User: The target is a YdhG-like domain-containing protein: MTNAQQFTSVEQYIAAQPEEKQQVLSQLRQAVVTNLPTGFSECINYNMIGYVVPHQLFPAGYHCNPELPLPFMNLAAQKSHYGFYHMGIYAMPELESWFRGRYAQAVPTKLDMGKSCIRFKNPKHIPYDLIGELVSKVSVDDWISVYQSSIVKKA

The starting minibinder is: GEEEEEEREEEELRELIERYRRKAKELFGDSDDFYDLLFYFENGSYFLLRYYSLEEIERIFNAVIKEYEENR

Backbone model:
Amino acid sequence: MTNAQQFTSVEQYIAAQPEEKQQVLSQLRQAVVTNLPTGFSECINYNMIGYVVPHQLFPAGYHCNPELPLPFMNLAAQKSHYGFYHMGIYAMPELESWFRGRYAQAVPTKLDMGKSCIRFKNPKHIPYDLIGELVSKVSVDDWISVYQSSIVKKA
Amino acid sequence: GEEEEEEREEEELRELIERYRRKAKELFGDSDDFYDLLFYFENGSYFLLRYYSLEEIERIFNAVIKEYEENR
């Protein structure tokens, strides 16, 4: 049984949040959208704000369900933090190393990274400019290439 | 042939991911930890598949779930 998506637009998702979270989410969305390379599409997926490679650019779709477009990033407001999911940072070690170094320089608190999520608990410490820089580093073609190379087994 | 073997392996991977999605949902509900694990099972498994069998990936998934259970 799959959960039905509660939201049909990013605007609806943001509007459903408490006012304080709406402001933070809007700033995060702004940092992403302003820096997002050409070709990614904004949508709702996983009951979150999502950024995907549309089937027009990657007809094979997502390996988990080819009817779904290939995911790349998500933004969410959770009960106690904001979640930022950037699939490229976990797939590209040099990108992760760069981000961790820059984060340590820019933010007084320690980076909280899970297996696929960067967590921001104090909204005053969200590094919007750095997030925008990260978002700009992986093109649609880069992400497709990295994604496809992941399914080729080494000999 | 090779195309048929790759298609079968992808189907087996989808089934593995679905089993672990359900397991994580049962343990963590509709929480941030659930989605952190979900994206890891879905996306991270592609990197793991380059180096590991599906059996080995399942052991890795179990270890990661255990880590999240112990830290919640």

Model: All structures here, and all verdicts on whether binding rises, falls or holds, are computed rather than measured.

User: If the binder swaps F39->E and F47->N were the only differences from the start, would binding remain the same?

Model: No, it is predicted to fall sharply, with no reliable bound arrangement. F39 normally nestles among target Y46, M48, N74, Y85 and M87, and F47 meets target A91 and S150. Polar replacements probably suit these largely nonpolar contacts poorly.

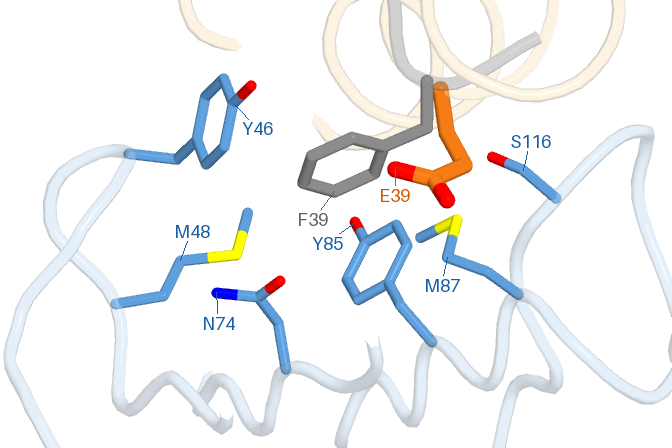
F39->E overlaid on the earlier pose near target Y46, Y85 and M87, with the old side chain gray, the new orange and target residues blue. Throughout, dashed lines are the polar contacts of just the one model drawn; the description keeps to bonds found in a majority of the models.

User: Is R14->Y with R50->A likely to gain or lose affinity?

Model: It is predicted to lose affinity. Y14 drops arginine's hydrogen bond to the target H63 backbone and its contact with C64, A50 leaves target S150, and the binder shifts.

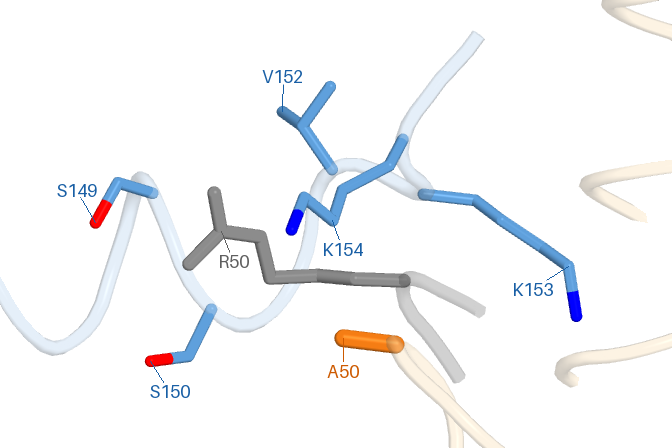
R50->A beside target S150 and K154.

User: So if I introduce E9->Y and F39->Y, does binding go down?

Model: No, predicted binding holds steady. Y9 trades a salt bridge with target K153 for simple contact, while Y39 keeps most of the ring's neighbours and hydrogen-bonds to target N74. The start remains the current lead.

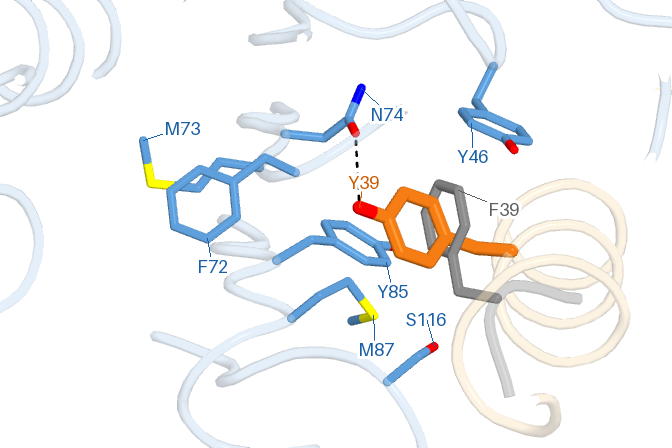
F39->Y among target Y46, N74, Y85 and M87.

User: With R14->F, L38->F and E67->G, would binding remain the same?

Model: No, a large decrease is predicted. In the current lead, R14 bonds to target H63, L38 leans on target Y46, and E67 grazes target K115. The variant cannot be placed reliably, so the cause is unclear.

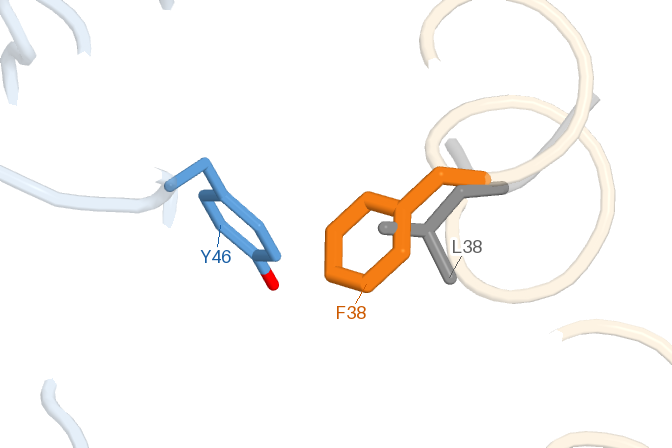
L38->F overlaid on the earlier pose beside target Y46.

User: Assess whether R50->Q with S53->D gains or loses affinity.

Model: Likely neither; modelled affinity holds, and neither swap is kept. Arginine rests on target S150, near the similarly charged K154. Glutamine loosens that contact but removes the charge, perhaps an even trade. Binder position 53 stays off the target.

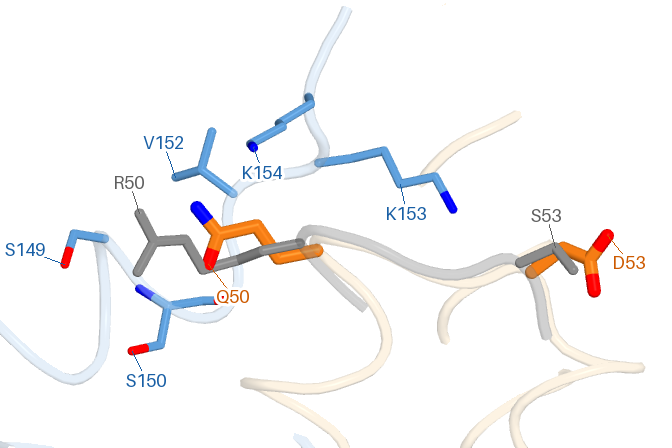
R50->Q and S53->D with target S150 and K154.

User: Does binding go down with E9->F and D36->P?

Model: Yes, it is predicted to drop. F9 loses the salt bridge to target K153. D36 bridges to target R119 and hydrogen-bonds along the K115 to C117 loop, whereas proline, in a shifted pose, meets target M48 and Y85. It may also strain the binder's second helix.

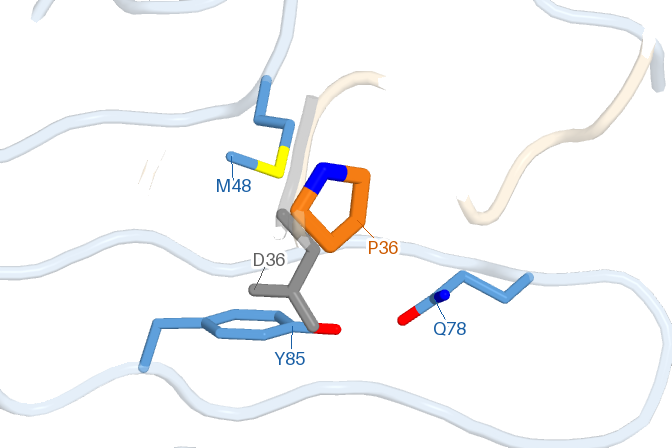
D36->P near target M48, Q78 and Y85, with the old binder overlaid on the new pose.

User: If E42->F and Y46->L were the binder's only changes, would binding stay the same?

Model: No, it is expected to decrease. F42 cannot make glutamate's side-chain hydrogen bonds to target Y46 and Y62. L46 still reaches target Y147 and I151, so position 42 seems the likelier cause.

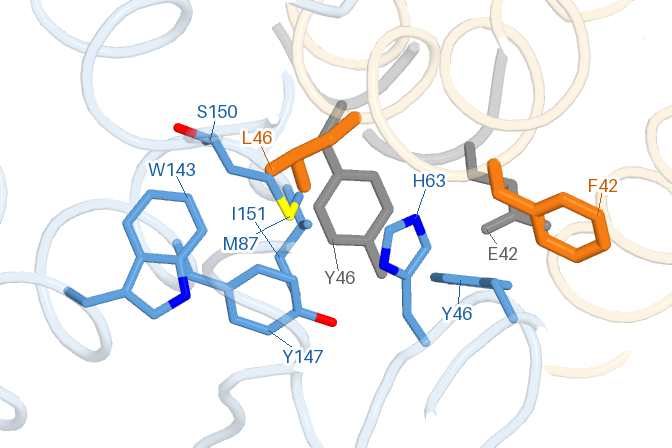
Binder Y46->L and E42->F with target Y46, H63, Y147 and I151.

User: Would R14->Q, R50->A and Y68->F together gain or lose affinity?

Model: They are predicted to lose it. Q14 and F68 give up hydrogen bonds to the target backbone at H63 and K115, respectively. The binder sits differently, bringing A50 against target Y62.

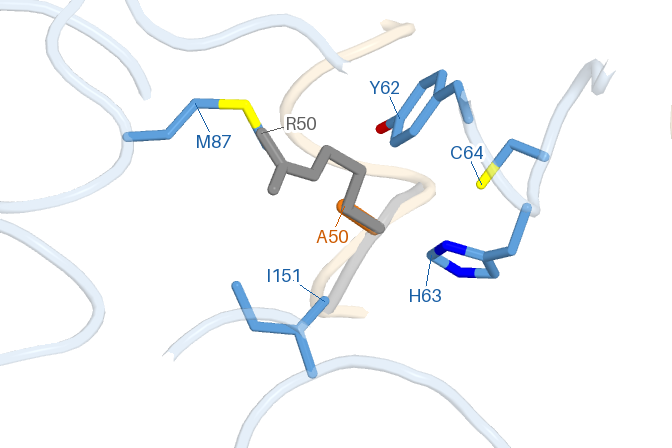
R50->A near target Y62 and H63, with the old binder overlaid on the new pose.

User: If I introduce D36->N, F39->Y and Y52->T, does binding go down?

Model: Yes, computed binding drops. N36 abandons target R119 and the K115 loop for Q78 and Y85. Y39 is tolerated in an earlier round and position 52 only skims target K153 either way, which points toward the lost aspartate.

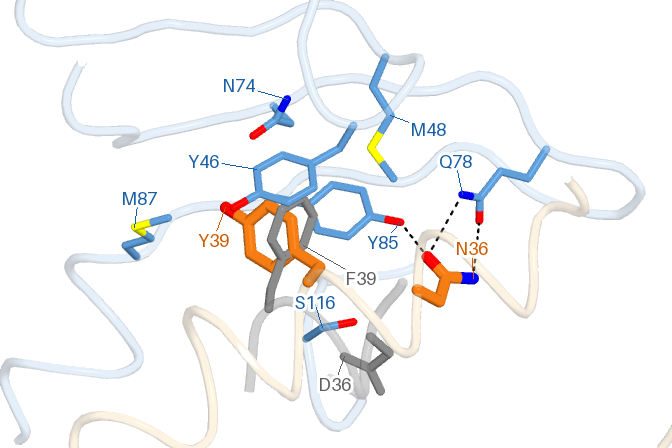
F39->Y and D36->N among target N74, Q78, Y85 and S116.

User: Would binding be unchanged by R50->E and V64->I?

Model: No, it is predicted to fall steeply, leaving no credible pose. A negative charge near target K154 looks attractive, and isoleucine only slightly enlarges the valine touching target K115, so the contacts do not explain this.

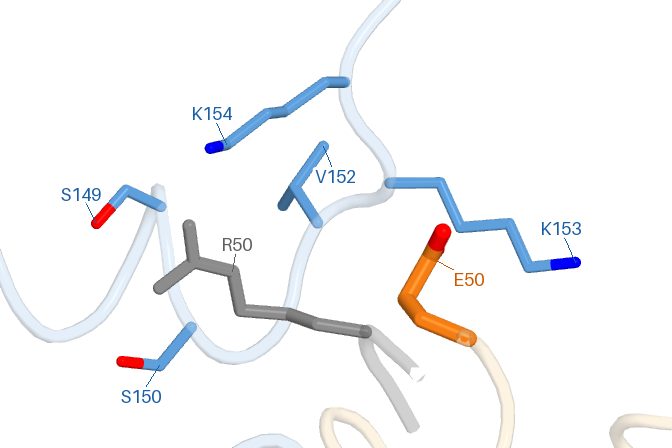
R50->E with target S150, K153 and K154.

User: Assess the affinity of a variant with F39->W, S45->G and Y51->E.

Model: Predicted affinity holds, so the current lead stays. W39 reaches target Y90 and hydrogen-bonds to N74, while E51 loses tyrosine's bond to target K154. Position 45 makes no lasting contact. Gains and losses may cancel.

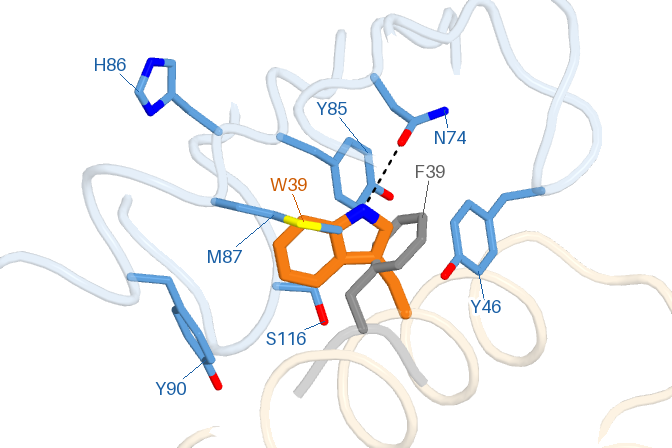
F39->W among target N74, Y85, M87 and Y90.

User: So with R14->N, S45->Y and Y68->L, does binding go down?

Model: Yes, predicted binding drops greatly, and no dependable pose emerges. The shorter N14 and L68 may be unable to reach the target backbone at H63 and K115, while Y45 adds bulk where serine makes no contact.

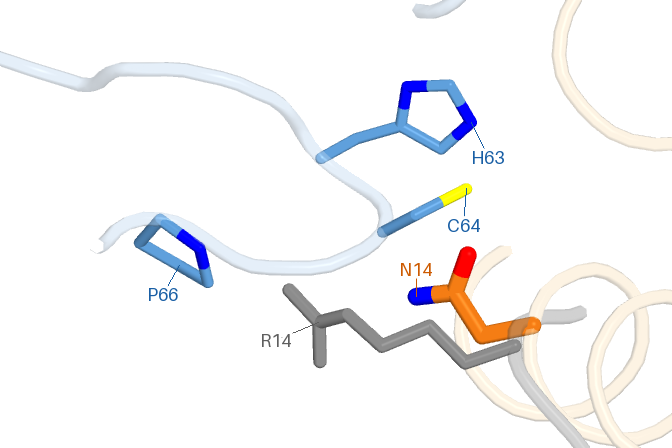
R14->N with target H63, C64 and P66.

User: If D32->E and F39->W were the only differences, would binding remain the same?

Model: No, it is predicted to increase, making this the current lead. The larger W39 ring adds target H86, Y90 and S116 as neighbours and donates a hydrogen bond to N74. E32 exchanges links to target H81, Y85 and R119 for a bond to the K79 backbone. Tryptophan plausibly fills the site better, but its earlier round is neutral, so it cannot take sole credit.

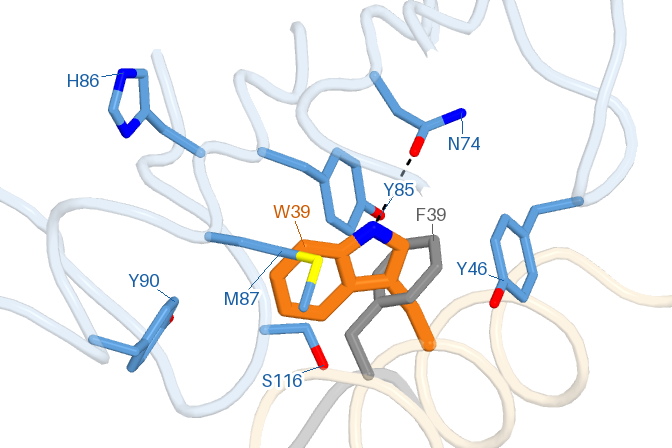
F39->W among target N74, H86, Y90 and S116.

User: Is adding the binder swaps D30->E, G44->V and Y46->L likely to gain or lose affinity?

Model: A gain is predicted, and all three join the current lead. The longer E30 hydrogen-bonds to target Q6. V44 meets target Y90, which glycine does not reach, and may also steady the helix. L46 retains contact with target H63, Y147 and I151.

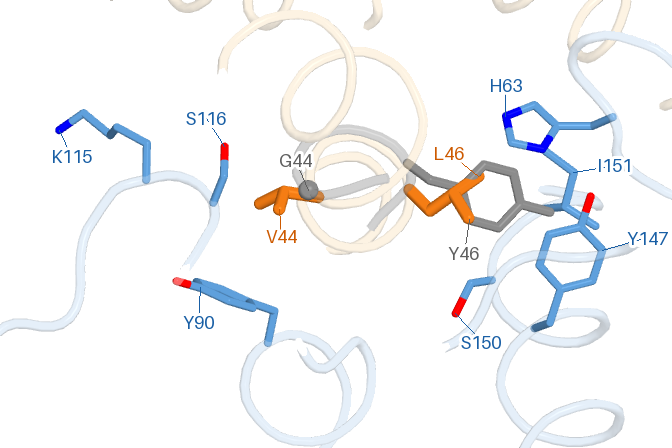
Binder Y46->L and G44->V with target H63, Y90, Y147 and I151.

User: If I introduce S31->T and L46->Y, does binding go down?

Model: No, modelled binding holds, and the current lead is unchanged. Binder Y46 regains target S150, and T31 loses a faint touch with target T2. Either side chain seems to serve at 46, suggesting that the previous gain owes more to E30 or V44.

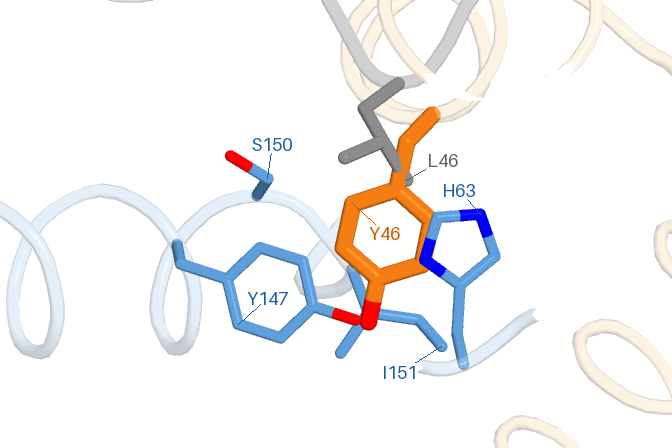
L46->Y beside target H63, Y147, S150 and I151.

User: With E32->Q, L38->V and E67->F, would binding stay the same?

Model: No, a large decrease is expected. Q32 loses the bond to the target K79 backbone, and F67 forfeits a salt bridge with target K115. V38 still touches target Y46, so removing the two acids may matter more.

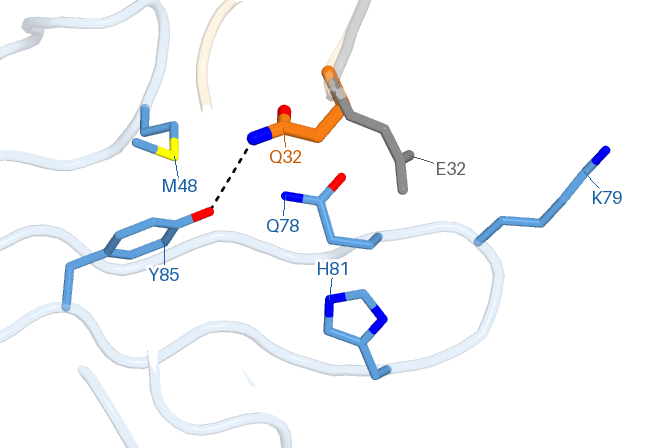
E32->Q near target Q78, K79 and H81.

User: Assess whether Y40->I with V64->L gains or loses affinity.

Model: It is predicted to lose a great deal. Both positions still touch target K115, but binder V44 and F47 separate from target Y90. Altered packing between the binder's helices could be responsible, though the contacts hardly explain so large a loss.

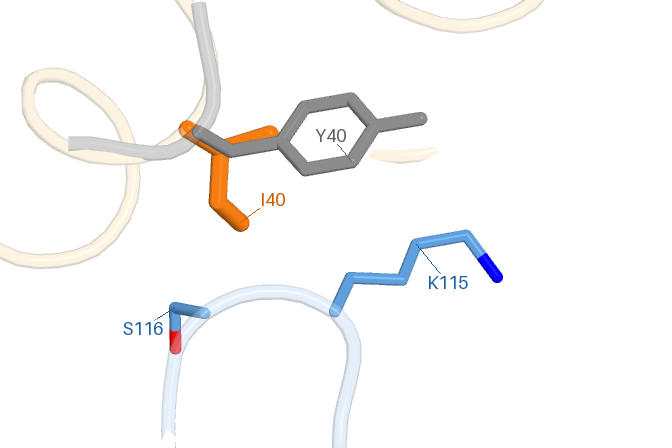
Y40->I beside target K115 and S116.

User: Does binding go down with D36->L, F47->I and R50->M?

Model: Yes, it drops heavily in the prediction, with no trustworthy pose. Nonpolar side chains cannot reproduce the hydrogen bonds from D36 to target Y85 or from R50 to target A91 and S150. Isoleucine may also cover target Y90 and W143 less well than F47.

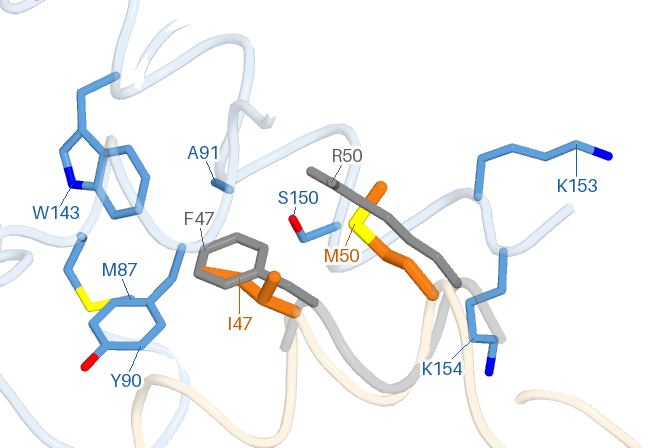
F47->I and R50->M with target Y90, A91, W143 and S150.

User: If L49->R, Y52->F and S53->Y were the only differences, would binding remain the same?

Model: Yes, it is predicted to stay about the same, so none is kept. R49 replaces a glancing contact with target K154 by a bond to the target I151 backbone, while F52 and Y53 sit off the interface.

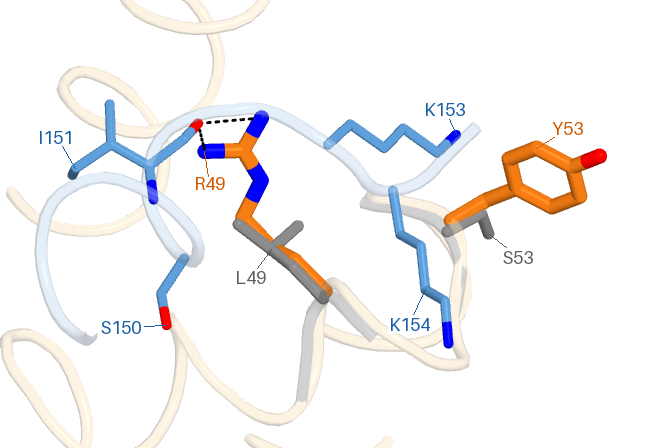
L49->R and S53->Y with target I151 and K154.

User: Which design comes out best overall?

Model: The one carrying D30->E, D32->E, F39->W, G44->V and Y46->L, predicted to bind far better than the start: GEEEEEEREEEELRELIERYRRKAKELFGESEDFYDLLWYFENVSLFLLRYYSLEEIERIFNAVIKEYEENR

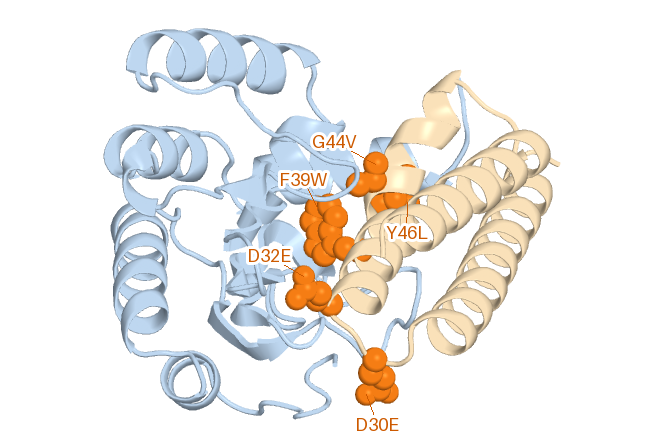
The final complex, with the target pale blue, the binder pale orange and side chains changed from the start as orange spheres.

User: What does this target want from a binder?

Model: The predictions favor an interface carried by the binder's second helix. At its centre is an aromatic at 39, tryptophan in the best design, lying among target Y46, Y85, M87 and Y90 and bonding to N74. Binder V44 and F47 extend nonpolar cover over target Y90, while leucine or tyrosine at 46 meets target Y147 and I151.

Around that core, they favor acids with specific partners: E30 with target Q6, E32 with the target K79 backbone, D36 with target Y85, E42 with target Y46 and Y62, and E67 with target K115. Binder R14 adds a bond to the target H63 backbone.

They disfavor making 39 and 47 polar and nonaromatic, replacing R14, D36 or E42, and disturbing Y40 and V64. Since every round combines swaps, these preferences for single positions remain inferences.